Side-chain swaps in an antibody Fv against a Virgibacillus recombinase family protein

The target is a recombinase family protein from an unclassified Virgibacillus, possibly a single domain of it: MKCVAYVRTASKNNEVALTKQMEMIKEFISEKNWKLDSVYTDVESGVKVNENLHKMIEDAQKGKIDVIVAADTTRILRTKEMANVLGKLYELNKVHLITVDNRINTFLNDDITVLNVYAYLNECEAKVMSQRIKDGKRFKKQKS

The starting Fv, with heavy (HC) and light (LC) chains each numbered sequentially: VH: QVQLVQSGAEVKKPGASVKVSCKASGYWKQIRQINWVRQAPGQGLEWMGLIHLNKPFTNYAQKLQGRVTMTTDTSTSTAYMELRSLRSDDTAVYYCARGEPGSRGSYWGQGTLVTVSS VL: DIQMTQSPSSLSASVGDRVTITCKASQNVFNNLGWYQQKPGKAPKRLIYSASFLSSGVPSRFSGSGSGTEFTLTISNLQPEDFATYYCQQTFSETKTFGQGTKLEIK

Modelled complex:
């Protein structure tokens, strides 16, 4: 079983957030008696967006990856485009996807329509958070 | 179309083993996983485990861990379930089933009666 | 293991009736639930996957609803071929589990 981890964080807290994700993933993989082959890491910077995610997808297309493990859906299912790419790879028997919280486990549940559901929910949550940040800055700027 | 044809009924003594076969006709390469389910006489369905055909993943019901082994043979398009150390409460009809996305329907073998008696 | 409890254990109904079968999970299974129909001497047939989606070839008089810990199978306009035993199954955990079954008999 060629098992890889995907971890992602914002630049400010990258070490702590990355360490927590890796601890969750390593514990999960150990329970399965799997060996972790590789780790793909992205830090949100605005310049090198999803560089290692794209490399991971390329490696999966080449048959180098059997399963991708992420801590939760917000790390890997951030857009509908990503859900479609991973869904296609699963349909081609190229790769399986697991989140440690078990919301996604394509070995156990073969209905992958859920990938699009989580991608949609995660996109909506990101929009709400972005709006809250903008509103917070606008409110702070308004000194009434 | 895929059809799952199982081996014939078996009578076993306690302590023996049984190996049930499940042969797929048609498009073996379209099958991602095979599930095994059993049903004791007059009782409900009990999931036993699953095996993936294209990735090295097998998962067994906790109750059966250590007594069950599931394997496949791609050259003959056949899945196998072996249950060891048989007890009388293992008497059941054993089914294999193809796991598929809902759009492809549900495909089950005809069932194999295994009777464990002394 | 996640326990799946069906109710009722059996019911009697007439052709044309609407019936409802309930399934409760001992913990959150999200939408990872299927419904199966089994007639005597036959293998089960999947009716519903992911709580609410009809499997291919299943009549629209069957419907599934619910999420989390409570789920419902509804059969509208019962037909003679619908008299069977029905099972729910959770597919969330590593050990998949069936409910104990509900026998639907003709009145």
């Amino acid at each position: 079983m060629k098992c890889v981890a995907y971890v992602r964080t914002a630049s400010k807290n990258n070490e702590v957030a990355l360490t927590k994700q890796m601890e969750m993933i390593k514990e999960f993989i150990s329970e399965k008696n799997w060996k972790l082959d590789s780790v793909y890491t992205d830090v949100e910077s605005g310049v090198k967006v999803n560089e290692n995610l794209h490399k991971m997808i390329e490696d999966a297309q080449k048959g180098k990856i059997d399963v991708i493990v992420a801590a939760d859906t917000t790390r890997i299912l951030r857009t509908k485009e990503m859900a479609n790419v991973l869904g296609k790879l699963y349909e081609l028997n190229k790769v399986h996807l697991i989140t440690v919280d078990n919301r996604i486990n394509t070995f156990l549940n073969d209905d992958i329509t859920v990938l699009n559901v989580y991608a949609y929910l995660n996109e909506c949550e990101a929009k709400v958070m972005s709006q809250r940040i903008k509103d917070g800055k606008r409110f702070k700027k308004q000194k009434s | 179309q895929v059809q799952l044809v199982q081996s014939g009924a078996e009578v076993k003594k306690p302590g023996a083993s049984v190996k049930v076969s499940c042969k797929a006709s048609g498009y073996w390469k379209q099958i991602r996983q095979i599930n095994w389910v059993r049903q004791a006489p007059g009782q409900g369905l009990e999931w036993m485990g699953l095996i993936h055909l294209n990735k090295p993943f097998t998962n067994y019901a906790q109750k059966l861990q250590g007594r069950v082994t599931m394997t496949t043979d791609t050259s003959t398009s056949t899945a196998y379930m072996e249950l060891r150390s048989l007890r009388s409460d293992d008497t059941a009809v054993y089914y294999c089933a193809r796991g598929e996305p809902g759009s492809r329907g549900s495909y089950w073998g005809q069932g194999t009666l295994v009777t464990v008696s002394s | 293991d996640i326990q799946m409890t069906q109710s009722p254990s059996s019911l009697s109904a007439s052709v044309g009736d609407r019936v409802t079968i309930t399934c409760k999970a001992s913990q959150n299974v999200f939408n990872n639930l299927g419904w199966y129909q089994q007639k005597p001497g036959k293998a089960p047939k999947r009716l519903i996957y992911s709580a609410s989606f009809l499997s291919s070839g299943v009549p629209s008089r069957f419907s599934g609803s619910g999420s989390g810990t409570e789920f419902t199978l509804t059969i509208s306009n019962l037909q003679p071929e619908d008299f069977a035993t029905y099972y729910c199954q959770q597919t969330f955990s590593e050990t998949k589990t069936f409910g104990q079954g509900t026998k639907l008999e003709i009145k």

All structures here are modeled, and the effects on binding are estimates that no experiment has tested.

The first step puts tyrosine in place of both HC Phe57 and LC Phe30, which seems to help predicted binding. In CDR-H2, HC Tyr57 keeps the old ring's contacts with target Trp34, Phe107 and Leu108 and also reaches Met1. In CDR-L1, LC Tyr30 lies against target Arg103 as before. Tyrosine preserves aromatic packing while adding a polar tip, though either swap could account for the gain. This variant becomes the current lead.

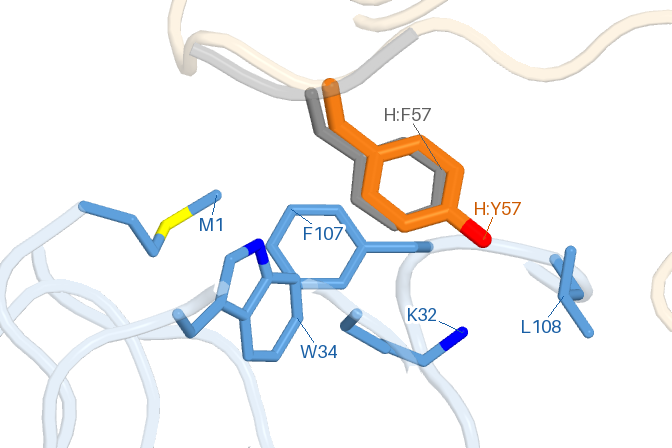
Tyrosine (orange, new) in place of HC Phe57 (gray, old), with target Met1, Trp34, Phe107 and Leu108 in blue. Throughout, dashed lines are the polar contacts of just the one model drawn; the text follows the consensus of the predictions, so the two can differ.

Given histidine in place of HC Arg32, aspartate in place of HC Asn54 and tryptophan in place of LC Thr91, the next variant is expected to fall short of the current lead. HC His32 still touches target Tyr90 and, like HC Asp54, meets target Lys94, but the arginine's hydrogen bonds to target Asn93 and the Glu91 backbone vanish. LC Trp91 settles against target Asn109, while LC Asn32 and LC Ser50 lose their bonds to target Asn109 and Asp111. New packing apparently fails to repay the lost hydrogen bonds, and the swaps are dropped.

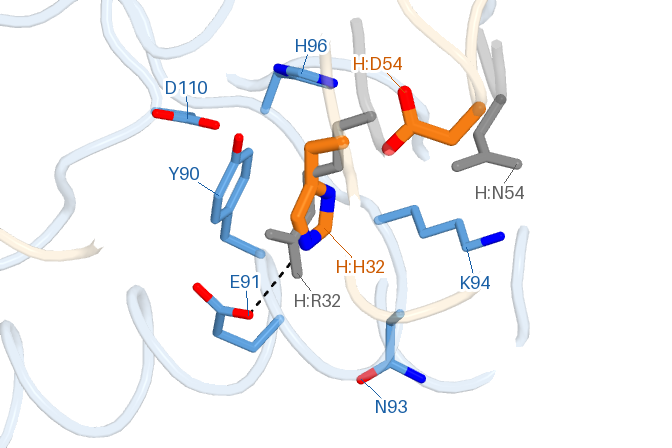
Histidine in place of HC Arg32 and aspartate in place of HC Asn54, with target Tyr90, Glu91, Asn93 and Lys94.

Isoleucine in place of HC Arg32, lysine in place of HC Gln33 and leucine in place of LC Ser93 make the modeled binder stick far less tightly. HC Lys33 gains a salt bridge to target Asp110 and bonds to the backbone of Thr106 and Phe107. However, HC Ile32 cannot make the arginine's hydrogen bonds, HC Tyr57 leaves target Leu108, and LC Phe92 loses its backbone bond to target Asn102. LC Leu93 stays peripheral. The losses seem to outweigh an attractive new ion pair, and the lead stands.

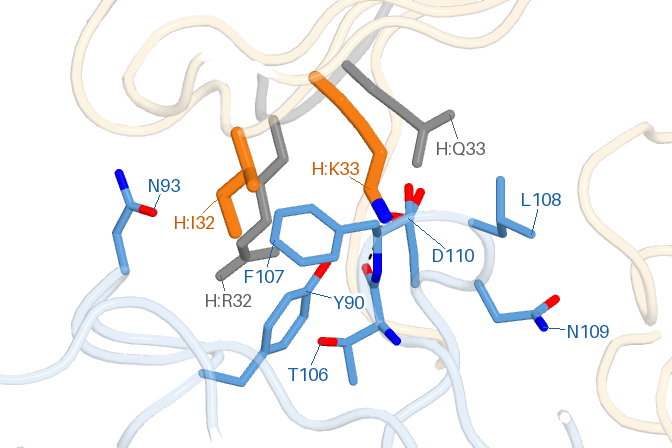
Isoleucine in place of HC Arg32 and lysine in place of HC Gln33, with target Tyr90, Asn93, Phe107 and Asp110.

With glutamine in place of LC Ser55, the binder is expected to bind about as tightly as before. Neither side chain makes a lasting contact with the target from this CDR-L2 position, so serine stays.

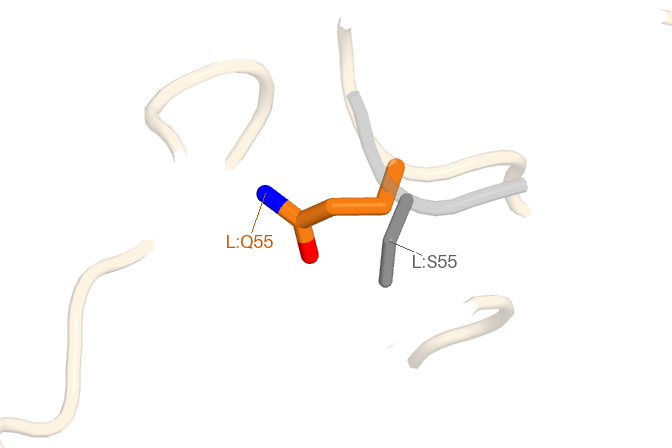
Glutamine in place of LC Ser55, with no target residue near enough to draw.

The variant with phenylalanine in place of HC Tyr57 and lysine in place of LC Tyr30 shows a large loss in predicted affinity. It cannot be placed reliably on the target, so its contacts are unknown. Because the starting design accommodates HC Phe57, suspicion falls on the lysine, which would replace a ring with a positive charge beside target Arg103. Both tyrosines are retained.

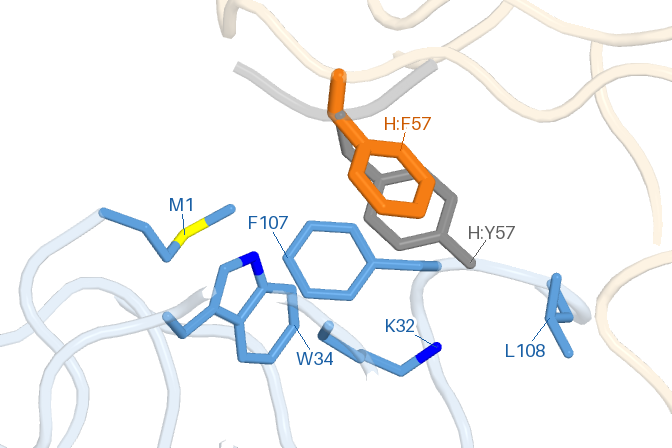
Phenylalanine in place of HC Tyr57, laid onto the earlier design's pose, with target Met1, Trp34, Phe107 and Leu108.

The binder is next altered by proline in place of HC Lys55, phenylalanine in place of LC Asn32 and arginine in place of LC Phe92. Its predicted grip loosens greatly, and no trustworthy binding arrangement emerges. In the current lead, HC Lys55 pairs with target Asp66 and lies along His96 and Phe107, LC Asn32 bonds to target Asn109, and LC Phe92 rests on target Asn102. The swaps put all of these at risk, so blame cannot be assigned. None is kept.

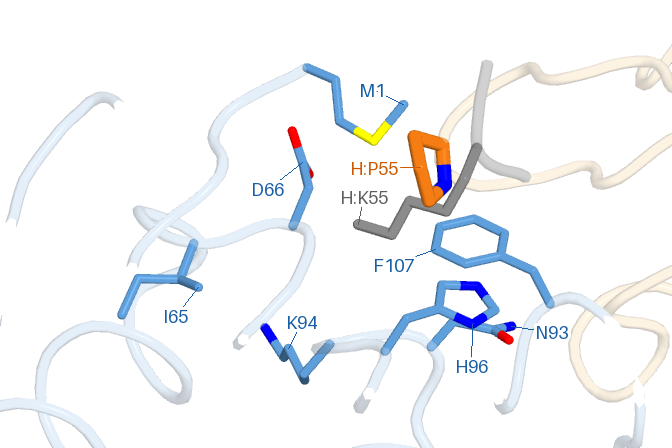
Proline in place of HC Lys55, with target Asp66, His96 and Phe107.

Lysine in place of LC Phe53 appears to improve computed binding. The phenylalanine has no stable partner on the target, whereas the lysine forms a salt bridge with target Asp111 and a hydrogen bond with Thr113. A flexible, positive side chain plausibly lets CDR-L2 use a polar patch that the ring could not. The swap joins the current lead.

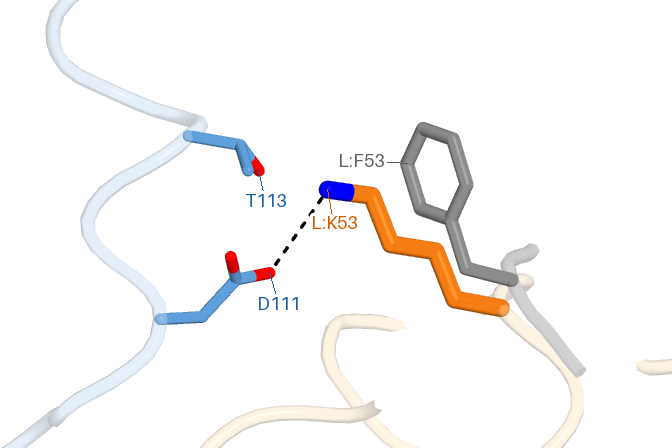
Lysine in place of LC Phe53, with target Asp111 and Thr113.

Given leucine in place of LC Lys96, the variant is expected to roughly equal the current lead. The lysine lies against target Leu108 and bonds to its backbone, while leucine only grazes it. The backbone bond from LC Phe92 to target Asn102 also goes. The contacts do not explain why these losses cost so little, and lysine remains.

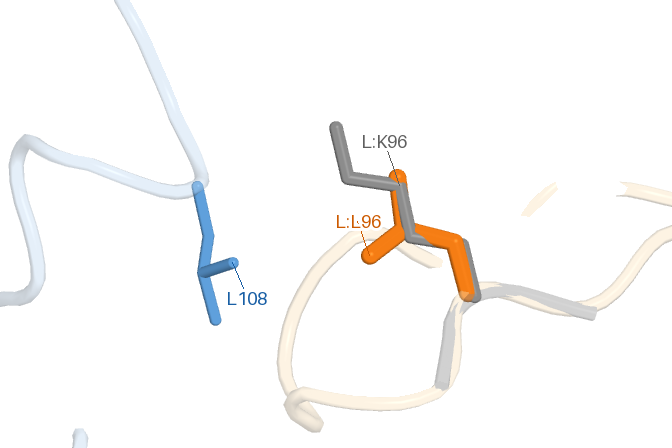
Leucine in place of LC Lys96, with target Leu108.

Put simply, aspartate in place of LC Glu94 leaves the modeled binder sticking much as before. The shorter acid keeps the salt bridge to target Lys32 but gives up contact with Leu108, suggesting that length matters little at this CDR-L3 position. The lead keeps glutamate.

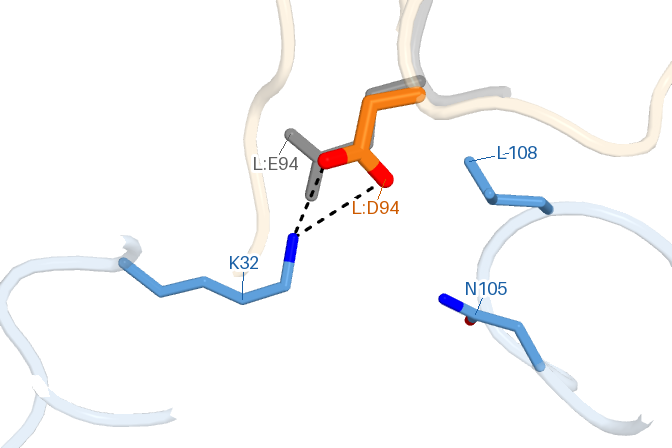
Aspartate in place of LC Glu94, with target Lys32, Asn105 and Leu108.

With threonine in place of LC Asn32, binding is expected to be about as tight. A hydrogen bond to target Asn109 gives way to simple packing against the same residue, apparently an even trade. The swap is not carried forward.

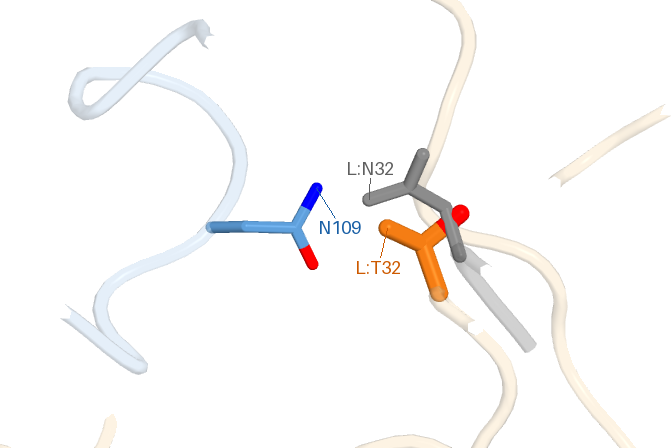
Threonine in place of LC Asn32, with target Asn109.

A variant carrying aspartate in place of LC Asn32, arginine in place of LC Lys53 and lysine in place of LC Ser93 suffers a large loss in computed affinity. The contacts offer no explanation: LC Asp32 still bonds to target Asn109, LC Arg53 still engages target Asp111 and Thr113, and LC Lys93 stays at the margin. Bringing an acid toward the target loop that holds Asp110 and Asp111 may be costly, but this step does not isolate that effect. The lead is unchanged.

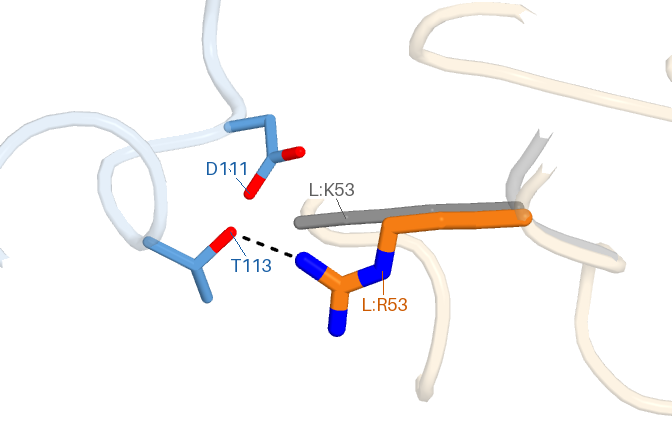
Arginine in place of LC Lys53, with target Asp111 and Thr113.

The following step puts phenylalanine in place of HC His52, and the predicted grip loosens. Histidine both touches target Phe107 and hydrogen bonds to its backbone. Phenylalanine contacts target Phe107 and His96 but cannot supply that bond, and HC Tyr57 slips off target Leu108. The site seems to prefer the smaller, polar ring, which stays.

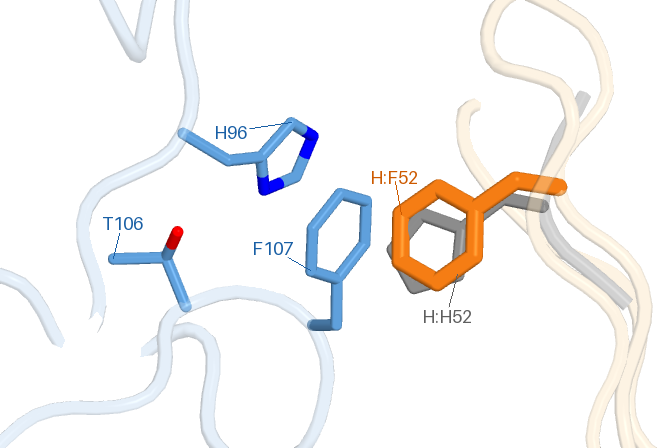
Phenylalanine in place of HC His52, with target His96, Thr106 and Phe107.

Histidine in place of LC Tyr49 seems to hurt modeled binding. This framework tyrosine leans on target Asp111, which histidine scarcely reaches. The longer side chain probably fills out the interface where LC Ser50 and LC Lys53 engage the same aspartate. Tyrosine is kept.

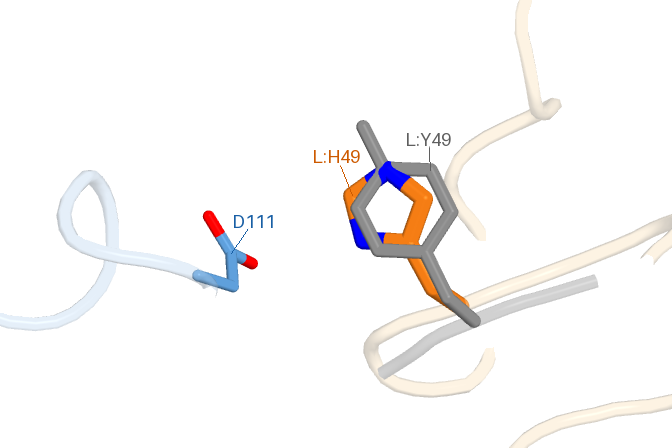
Histidine in place of LC Tyr49, with target Asp111.

Given asparagine in place of HC Leu50 and histidine in place of HC Asn54, the variant is expected to fall far short of the current lead. HC Asn50 only brushes target Phe107, as the leucine does, and HC His54 makes fuller contact with target Asn93, but HC Tyr57 again loses target Leu108. Such modest changes hardly account for so large a drop; perhaps the leucine supports the shape of CDR-H2. Both swaps are discarded.

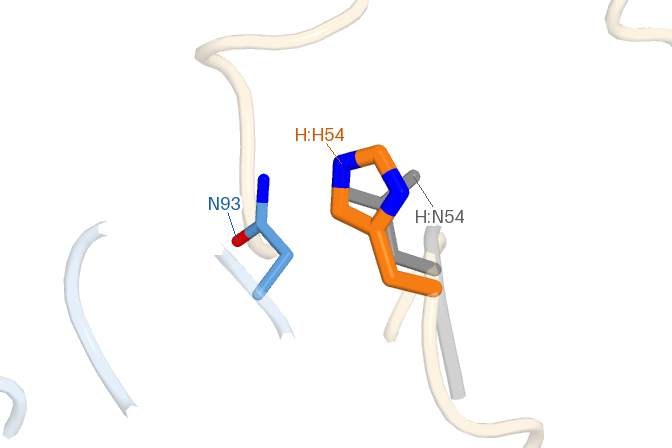
Histidine in place of HC Asn54, with target Asn93.

Asparagine in place of HC Gln33, with tyrosine in place of both LC Asn32 and LC Phe92, is predicted to make the binder stick more tightly. HC Asn33 hydrogen bonds to target Asp110, which the glutamine merely skims. LC Tyr32 trades the bond to target Asn109 for one to the Arg103 backbone and lies against both residues. LC Tyr92 preserves the contacts with target Asn102. The added bonding and packing plausibly help, though no single swap can take the credit. All three enter the current lead.

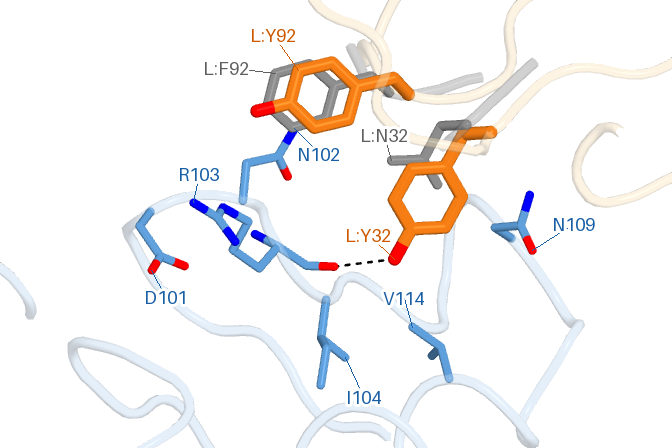
Tyrosine in place of LC Asn32 and LC Phe92, with target Asn102, Arg103 and Asn109.

This design is the best overall and is predicted to bind far better than the start, with a confidently modeled interface. It carries HC Asn33, HC Tyr57, LC Tyr30, LC Tyr32, LC Lys53 and LC Tyr92: VH: QVQLVQSGAEVKKPGASVKVSCKASGYWKQIRNINWVRQAPGQGLEWMGLIHLNKPYTNYAQKLQGRVTMTTDTSTSTAYMELRSLRSDDTAVYYCARGEPGSRGSYWGQGTLVTVSS VL: DIQMTQSPSSLSASVGDRVTITCKASQNVYNYLGWYQQKPGKAPKRLIYSASKLSSGVPSRFSGSGSGTEFTLTISNLQPEDFATYYCQQTYSETKTFGQGTKLEIK

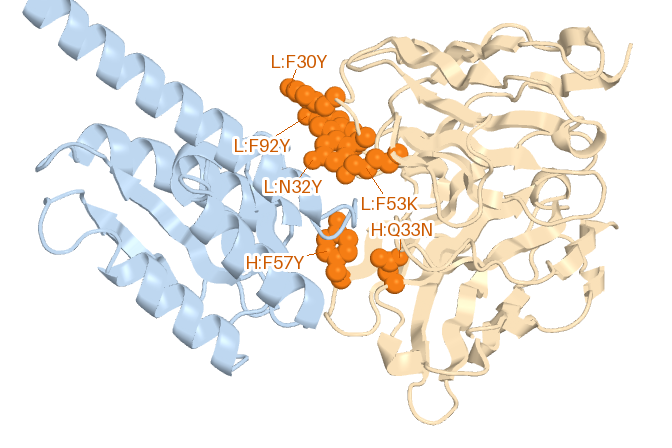
The final complex, with the target pale blue, the binder pale orange and side chains that differ from the start as orange spheres.

The predictions favor a binder that lines the target loop from Asn102 to Asp111 with aromatic rings and hydrogen bonding groups. Tyrosines at LC 30, 32 and 92 cover target Asn102, Arg103 and Asn109, while HC Asn33 meets target Asp110. HC His52 bonds to the backbone of target Phe107, and HC Tyr57 spans the target's hydrophobic patch of Met1, Trp34, Phe107 and Leu108. Target Asp111 is best served by LC Lys53 alongside LC Tyr49 and LC Ser50. Beyond this loop, complementary charges pair HC Arg32 with target Glu91, HC Lys55 with target Asp66, and either acid at LC 94 with target Lys32.

The models tolerate glutamine at LC 55 and leucine at LC 96, but disfavor phenylalanine at HC 52 and histidine at LC 49. Less certainly, because the swaps come in groups, they argue against replacing HC Arg32, HC Leu50 or HC Lys55, and against charges at LC 30, 32 or 92. Changes that pull HC Tyr57 away from target Leu108 are also best avoided, since that loss repeatedly accompanies weaker predicted binding.